Engineer: The target is the archaeal signal recognition particle 19 kDa protein: MGHGDDMVIWLANIDAARSRSEGRKLAKGVSLKGPQLKELSKAAHNIGLQSQRESEKKYPKDRANTDAPLDGRITVTKKYSKSKTLKLLADEVRRLRKEKSDQ

The starting nanobody, numbered sequentially along its chain, is: QVQLVESGGGLVQAGDSLRLSCAASGRTSDIRRMAWFRQAPGKEREFVAAIFLLISETYYADSVRGRFTISKDNAKNTVNLRMNSLKSEDTAIYYCAASLTYRINGLKQPEQYQYWGQGTQVTVSS

A model of the two together, with the target as the first chain:
Amino acid sequence: MGHGDDMVIWLANIDAARSRSEGRKLAKGVSLKGPQLKELSKAAHNIGLQSQRESEKKYPKDRANTDAPLDGRITVTKKYSKSKTLKLLADEVRRLRKEKSDQ
Amino acid sequence: QVQLVESGGGLVQAGDSLRLSCAASGRTSDIRRMAWFRQAPGKEREFVAAIFLLISETYYADSVRGRFTISKDNAKNTVNLRMNSLKSEDTAIYYCAASLTYRINGLKQPEQYQYWGQGTQVTVSS
Repeated sequence: MGHGDDMVIWLANIDAARSRSEGRKLAKGVSLKGPQLKELSKAAHNIGLQSQRESEKKYPKDRANTDAPLDGRITVTKKYSKSKTLKLLADEVRRLRKEKSDQ
Repeated sequence: QVQLVESGGGLVQAGDSLRLSCAASGRTSDIRRMAWFRQAPGKEREFVAAIFLLISETYYADSVRGRFTISKDNAKNTVNLRMNSLKSEDTAIYYCAASLTYRINGLKQPEQYQYWGQGTQVTVSS
């Protein structure tokens, strides 16, 4: 029976520079400025999720807009709701950014 | 720096209920998860329950599932452990612990927690 379902996390979902209609799914105040797939991948690992990066994927709402960036996505082990997963990822990226700036 | 102080321990009879509290002070905004461990005489410290503070997700040892409830009180920076249907095998020193990460691997391992309280004794008599 059932393999582990994967969950898709788009950079757009967590980007503070996007509106919700542009794909943000996390409150702006706890979203990330300039999120990068490498950060999300490391954050996923640190919180115990396996992940794969798909840097060449275009967010669905951007596909008709040739000027929109190729933000990309990761797929992660489905362990929590998407809302909870986004909160954890954003928090861990902020923690990692703080560690780097303190070096 | 984070300090943790447990309270609520005591002597009770089997079947009774008891509530433990863990008050956190200092740099509490860095805490990501809090847990309860316990240590019976002659045994190693064992995991009891944990809570991921940001998402309120809870985890329990099999031996206490259904009987114990971990919860948080954000206004007081406290985490509580409500213990129902206590048994003599629940007798132990109960420790509050805090971790600065949400790393799920090793959730039940004491080495994954950076801050510890002094412990509070719970004794369950027949």

Where do they meet?

Analyst: At the target's helical residues Asn46, Ile47, Lys84, Lys87, Leu88, Asp91 and Arg95, and its loop residues Gly48 and Tyr80. All structures and binding effects here come from computation, not measurement.

Engineer: Would Arg32Lys, in the binder's CDR1, disrupt binding?

Analyst: No, predicted binding looks undisturbed. Lysine keeps the salt bridge to target Asp91, suggesting either positive side chain serves. The starting design remains the current lead.

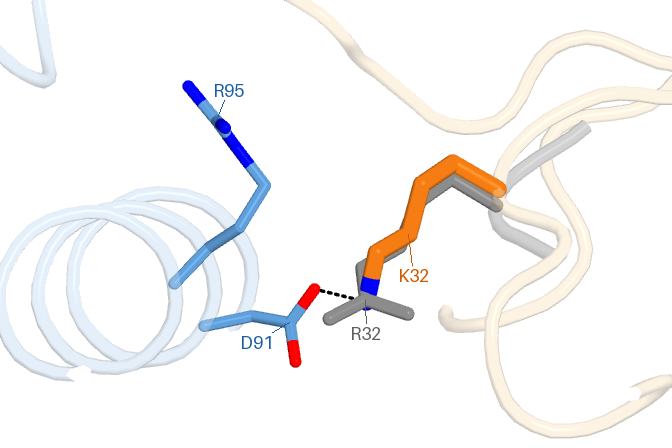
Arg32Lys beside Asp91 and Arg95, with the old side chain gray, the new one orange and target residues blue. Here and below, any dashes link polar atoms that lie close in one sampled model; the text goes by what most predictions agree on, which may be fewer bonds.

Engineer: Is the variant with Ile55Val in CDR2 and Ser99Ala and Arg103Pro in CDR3 a stronger binder?

Analyst: Yes, it's predicted to be stronger and becomes the current lead. Val55 trades target Tyr80 for Lys87, Ala99 makes no steady contact, and Pro103 only grazes the target. Binder Tyr102 gains a hydrogen bond to target Asp91. No mutation can take sole credit.

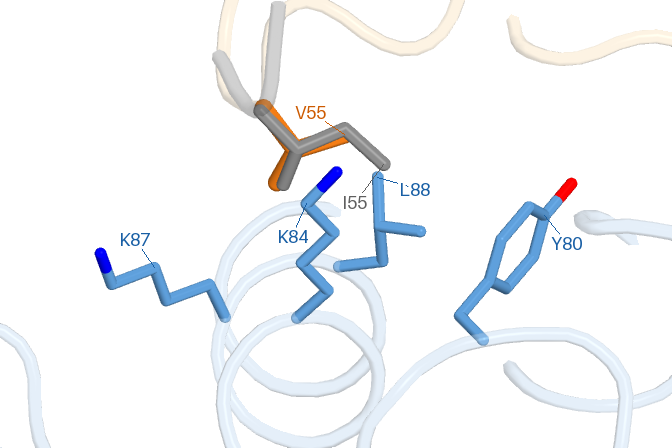
Ile55Val with target Tyr80, Lys84, Lys87 and Leu88.

Engineer: Is Thr101Trp bad news for binding?

Analyst: Yes, predicted binding suffers, so it's dropped. Both side chains rest against target Arg95, and the contacts don't explain the loss.

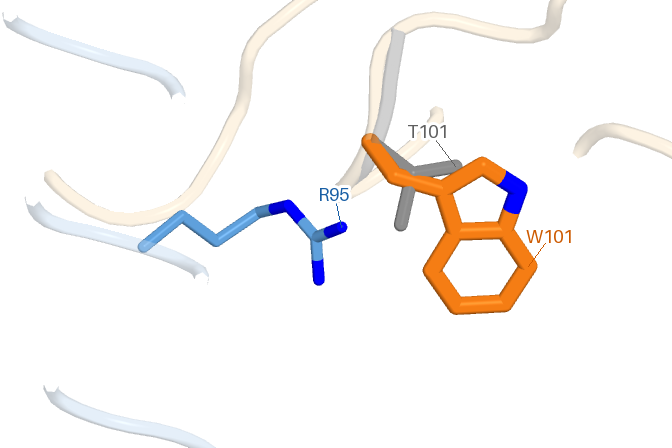
Thr101Trp beside target Arg95.

Engineer: With Thr101Gln, Tyr102Met and Pro103Tyr, would binding stay the same?

Analyst: No, it's predicted to fall sharply, with no reliable placement. Binder Tyr102 normally touches target Ile47, Leu88 and Glu92 and hydrogen-bonds to Asp91. Losing that ring may matter, but it isn't tested alone.

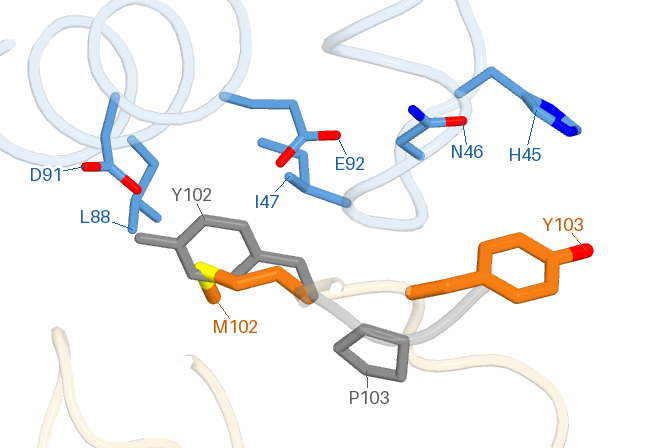
Tyr102Met and Pro103Tyr near target Asn46, Ile47, Leu88 and Asp91.

Engineer: Would swapping the current lead for Arg32Leu improve our hit?

Analyst: No, it's a major predicted setback, leaving the pose uncertain. Leucine cannot form arginine's salt bridge to target Asp91, which probably anchors CDR1.

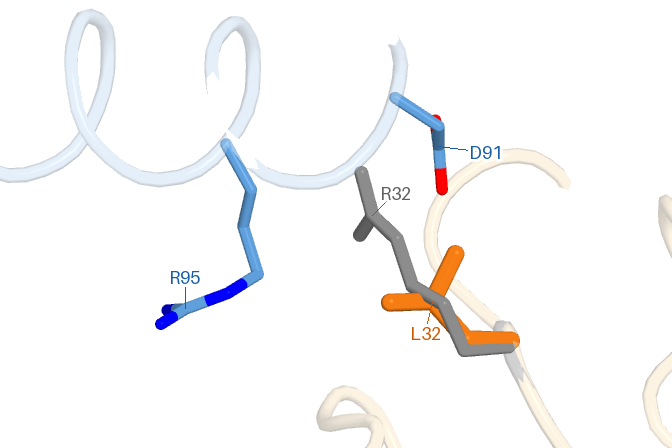
Arg32Leu laid onto the earlier pose, near target Asp91 and Arg95.

Engineer: Would Val55Ile disrupt binding?

Analyst: No, it enhances predicted binding, and the restored isoleucine carries forward. It keeps target Lys84 and Leu88 and exchanges Lys87 for Tyr80. Its extra carbon may help it reach that ring.

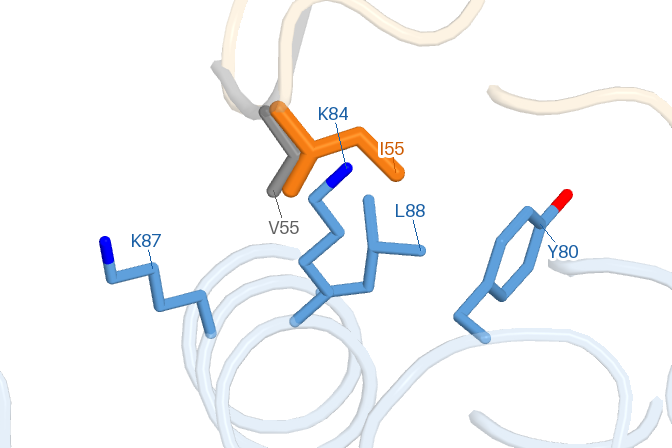
Val55Ile among target Tyr80, Lys84, Lys87 and Leu88.

Engineer: Is Leu54Phe a stronger binder?

Analyst: No, it's predicted to be far weaker and finds no convincing pose. Binder Leu54 nestles against target Lys87, Leu88 and Asp91, where a larger, rigid ring may not fit.

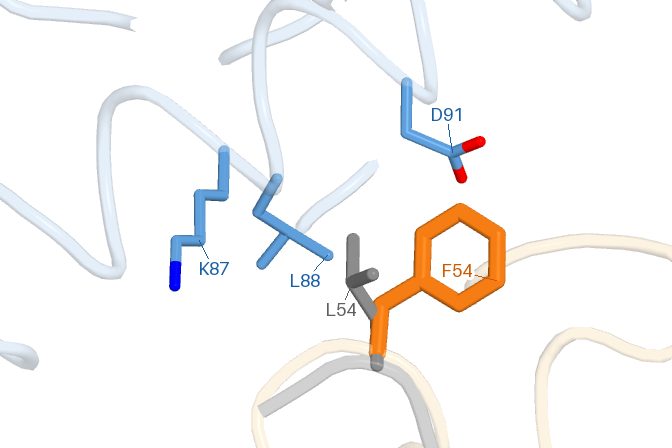
Leu54Phe against target Lys87, Leu88 and Asp91.

Engineer: Is Arg32Ser bad news?

Analyst: Yes, predicted binding suffers badly, and the placement becomes unreliable. Serine is polar but short and uncharged, so polarity alone apparently can't replace the salt bridge to target Asp91.

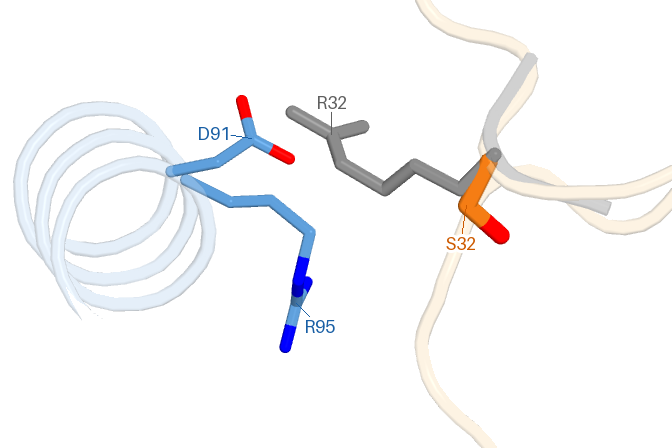
Arg32Ser laid onto the earlier pose, near target Asp91 and Arg95.

Engineer: If Arg32Leu were the only change, now with Ile55 restored, would binding hold?

Analyst: No, it again drops steeply in the prediction, without a trustworthy pose. Removing the positive charge near target Arg95 evidently doesn't repay losing the pairing with Asp91.

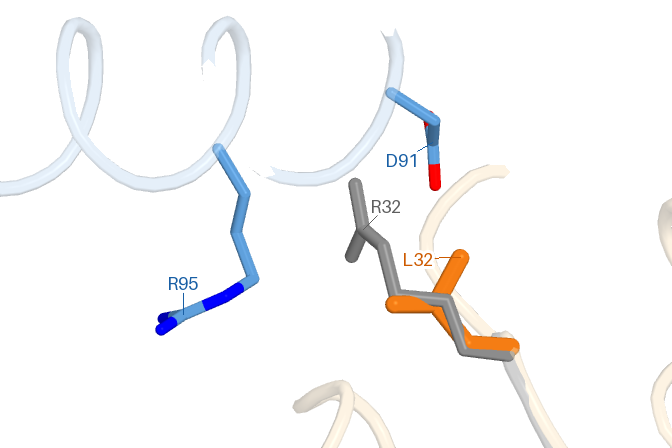
Arg32Leu overlaid on the earlier pose, beside target Asp91 and Arg95.

Engineer: Would Phe52Tyr, Leu100Tyr and Thr101Tyr improve our hit?

Analyst: No, they're a large predicted setback. The tyrosines find no new partners: Tyr52 skims target Tyr80, while Tyr100 and Tyr101 stay by target Arg95. Binder Tyr102 loses its packing against target Asp91 and Glu92, perhaps displaced by bulkier neighbours.

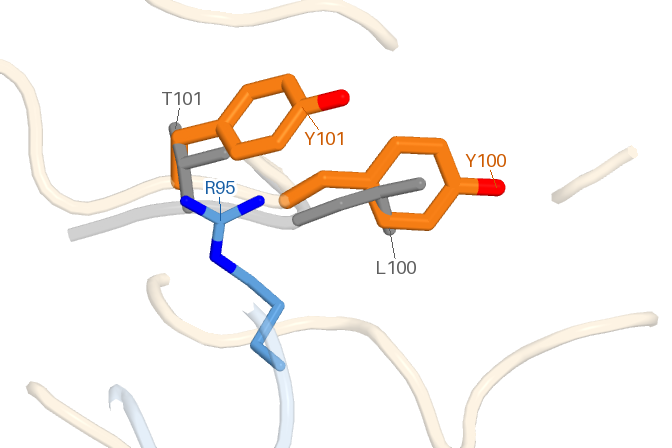
Thr101Tyr and Leu100Tyr beside target Arg95.

Engineer: Would Phe52Trp, Ile55Asp and Tyr102Trp disrupt binding?

Analyst: Yes, severely, according to the prediction, and no dependable pose emerges. Asp55 would bring charge to the nonpolar surface around target Leu88, and either tryptophan could crowd the interface. These effects can't be separated.

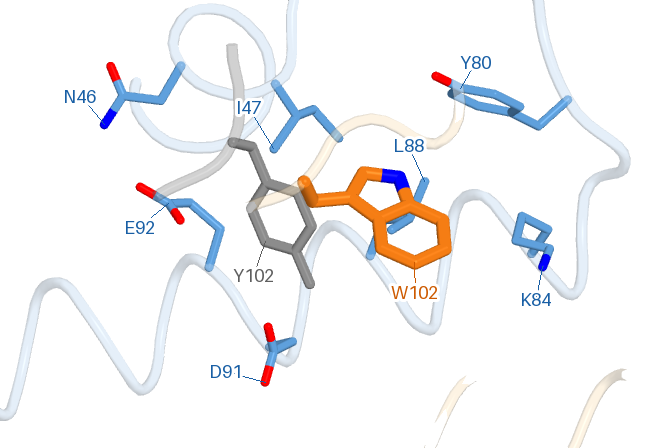
Tyr102Trp near target Ile47, Leu88, Asp91 and Glu92.

Engineer: Is Pro103Asn a stronger binder?

Analyst: Yes, it's predicted to be stronger and becomes the current lead. Where proline only brushes the target, asparagine packs against Asn46 and Ile47. Binder Ile104 gains a backbone-to-backbone hydrogen bond with target Ile47, and binder Asn105 bonds to the backbone of target Gly48. Removing proline's constraint may let CDR3 settle there, although binder Tyr59 and Tyr102 lose their hydrogen bonds to target Tyr80 and Asp91.

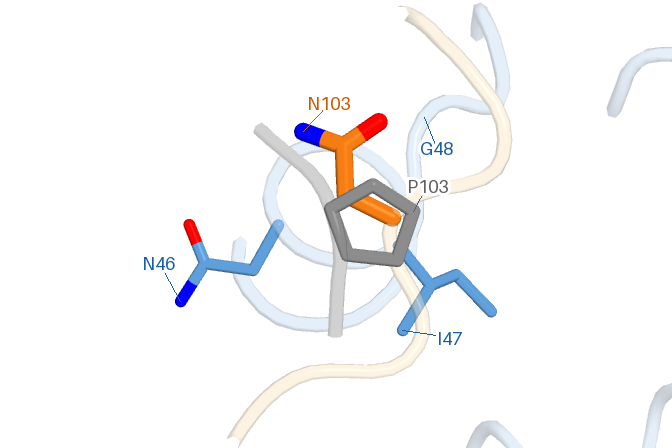
Pro103Asn beside target Asn46, Ile47 and Gly48.

Engineer: Are Leu54Ile, Thr101Arg and Lys108Arg bad news?

Analyst: Yes, predicted binding suffers greatly. Ile54, branching closer to the backbone, keeps target Asp91 but loses Lys87 and Leu88. Arg101 approaches the like charge of target Arg95, and Arg108 has no steady partner. Lost packing and repulsion could both contribute.

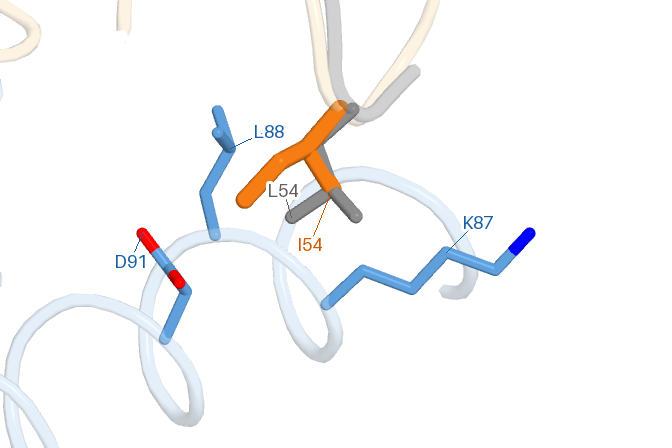
Leu54Ile with target Lys87, Leu88 and Asp91.

Engineer: If Ile55Val were the only difference from the current lead, would binding remain the same?

Analyst: Yes, about the same in the prediction, so Ile55 stays. Valine loses target Tyr80 but keeps Lys84, Lys87 and Leu88, adding a backbone hydrogen bond to Lys84. Isoleucine's earlier advantage seems to depend on context.

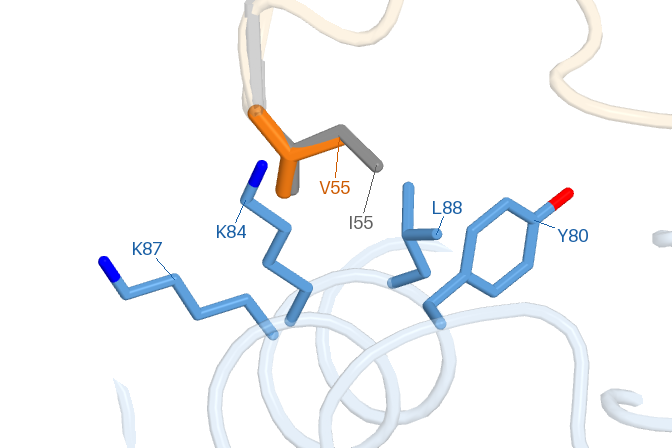
Ile55Val among target Tyr80, Lys84, Lys87 and Leu88.

Engineer: Would swapping in Asn103Arg improve our hit?

Analyst: No, it's a big predicted setback. The starting residue returns but hardly reaches target Asn46 and Ile47, and binder Asn105 loses its bond to target Gly48. The long, charged side chain probably seats the loop less well.

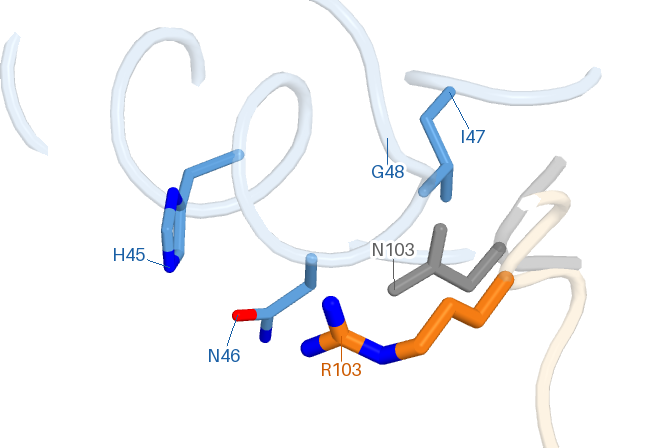
Asn103Arg near target His45, Asn46, Ile47 and Gly48.

Engineer: Would Ile55Val, Glu57Val and Thr101Arg disrupt binding?

Analyst: Yes, predicted binding is heavily disrupted. Val57 forfeits the salt bridge to target Lys84. Arg101 pairs with target Glu99 but sits near Arg95, and CDR3 loses its hydrogen bonds to target Ile47 and Gly48. Ile55Val is tolerated alone, so suspicion falls on the other two.

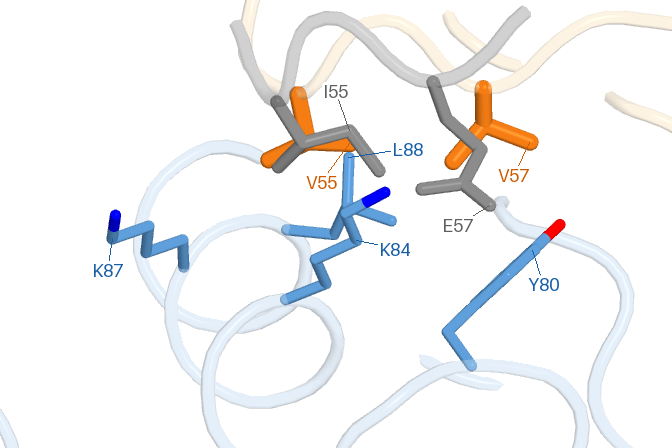
Ile55Val and Glu57Val with target Tyr80, Lys84, Lys87 and Leu88.

Engineer: Is Glu57Asp a stronger binder?

Analyst: No, it's predicted to bind about as well, so Glu57 stays. The shorter acid loses target Tyr80 but keeps the Lys84 salt bridge, suggesting charge matters more than length.

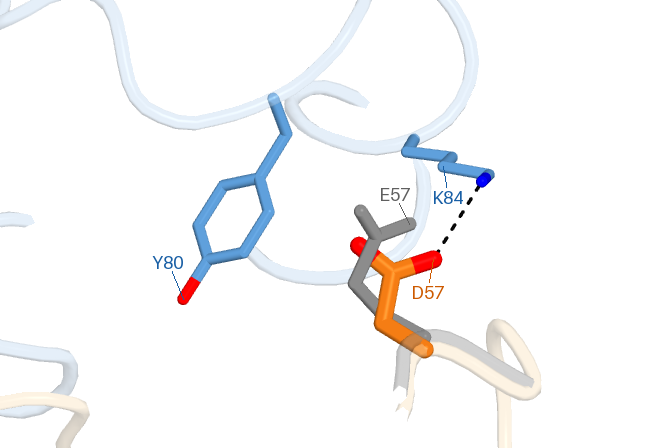
Glu57Asp beside target Tyr80 and Lys84.

Engineer: Is Ile55Trp bad news?

Analyst: Yes, predicted binding plunges, with no credible pose. Isoleucine fits among target Tyr80, Lys84, Lys87 and Leu88, a space probably too tight for tryptophan.

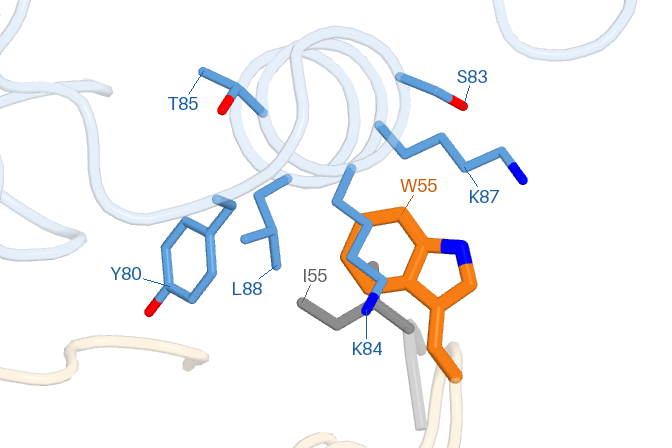
Ile55Trp among target Tyr80, Lys84, Lys87 and Leu88.

Engineer: With Leu54Ile, Asn103Leu and Ile104Phe, would binding stay the same?

Analyst: No, it's predicted to decrease greatly. Ile54 again loses target Lys87 and Leu88. Leu103 gains a backbone bond with target Asn46, but Phe104 shifts to target Lys79, and the hydrogen bonds to Ile47 and Gly48 disappear. Any of the three could be responsible.

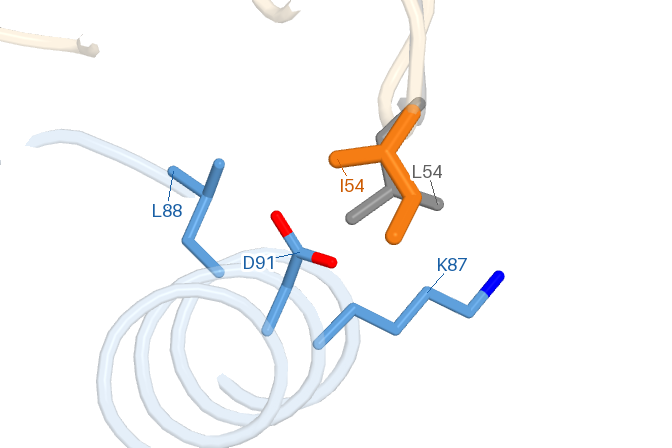
Leu54Ile against target Lys87, Leu88 and Asp91.

Engineer: Which design comes out best?

Analyst: The one carrying Ser99Ala and Arg103Asn relative to the start. It has a confidently modelled interface and far better predicted binding, though Ala99's contribution is never isolated. Its sequence is: QVQLVESGGGLVQAGDSLRLSCAASGRTSDIRRMAWFRQAPGKEREFVAAIFLLISETYYADSVRGRFTISKDNAKNTVNLRMNSLKSEDTAIYYCAAALTYNINGLKQPEQYQYWGQGTQVTVSS

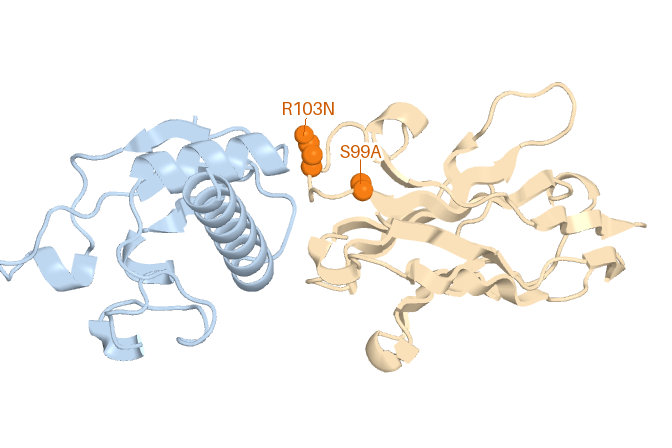
The final complex, with the target pale blue, the binder pale orange and side chains differing from the start as orange spheres.

Engineer: So what does this target want from a binder?

Analyst: The predictions favor nonpolar packing flanked by charge pairs. Binder Leu54 and isoleucine or valine at 55 cover the patch around target Leu88, joined by binder Phe52 and Tyr102. Position 32 needs arginine or lysine for target Asp91, and either acid at 57 suits target Lys84. Asparagine at 103 is favored, apparently letting binder Ile104 and Asn105 hydrogen-bond to the backbone of target Ile47 and Gly48.

They argue against uncharged residues at 32, arginine at 103, and large aromatics at 54, 55 or 101. Isoleucine at 54 and arginine at 101 also look risky, though both appear only alongside other mutations.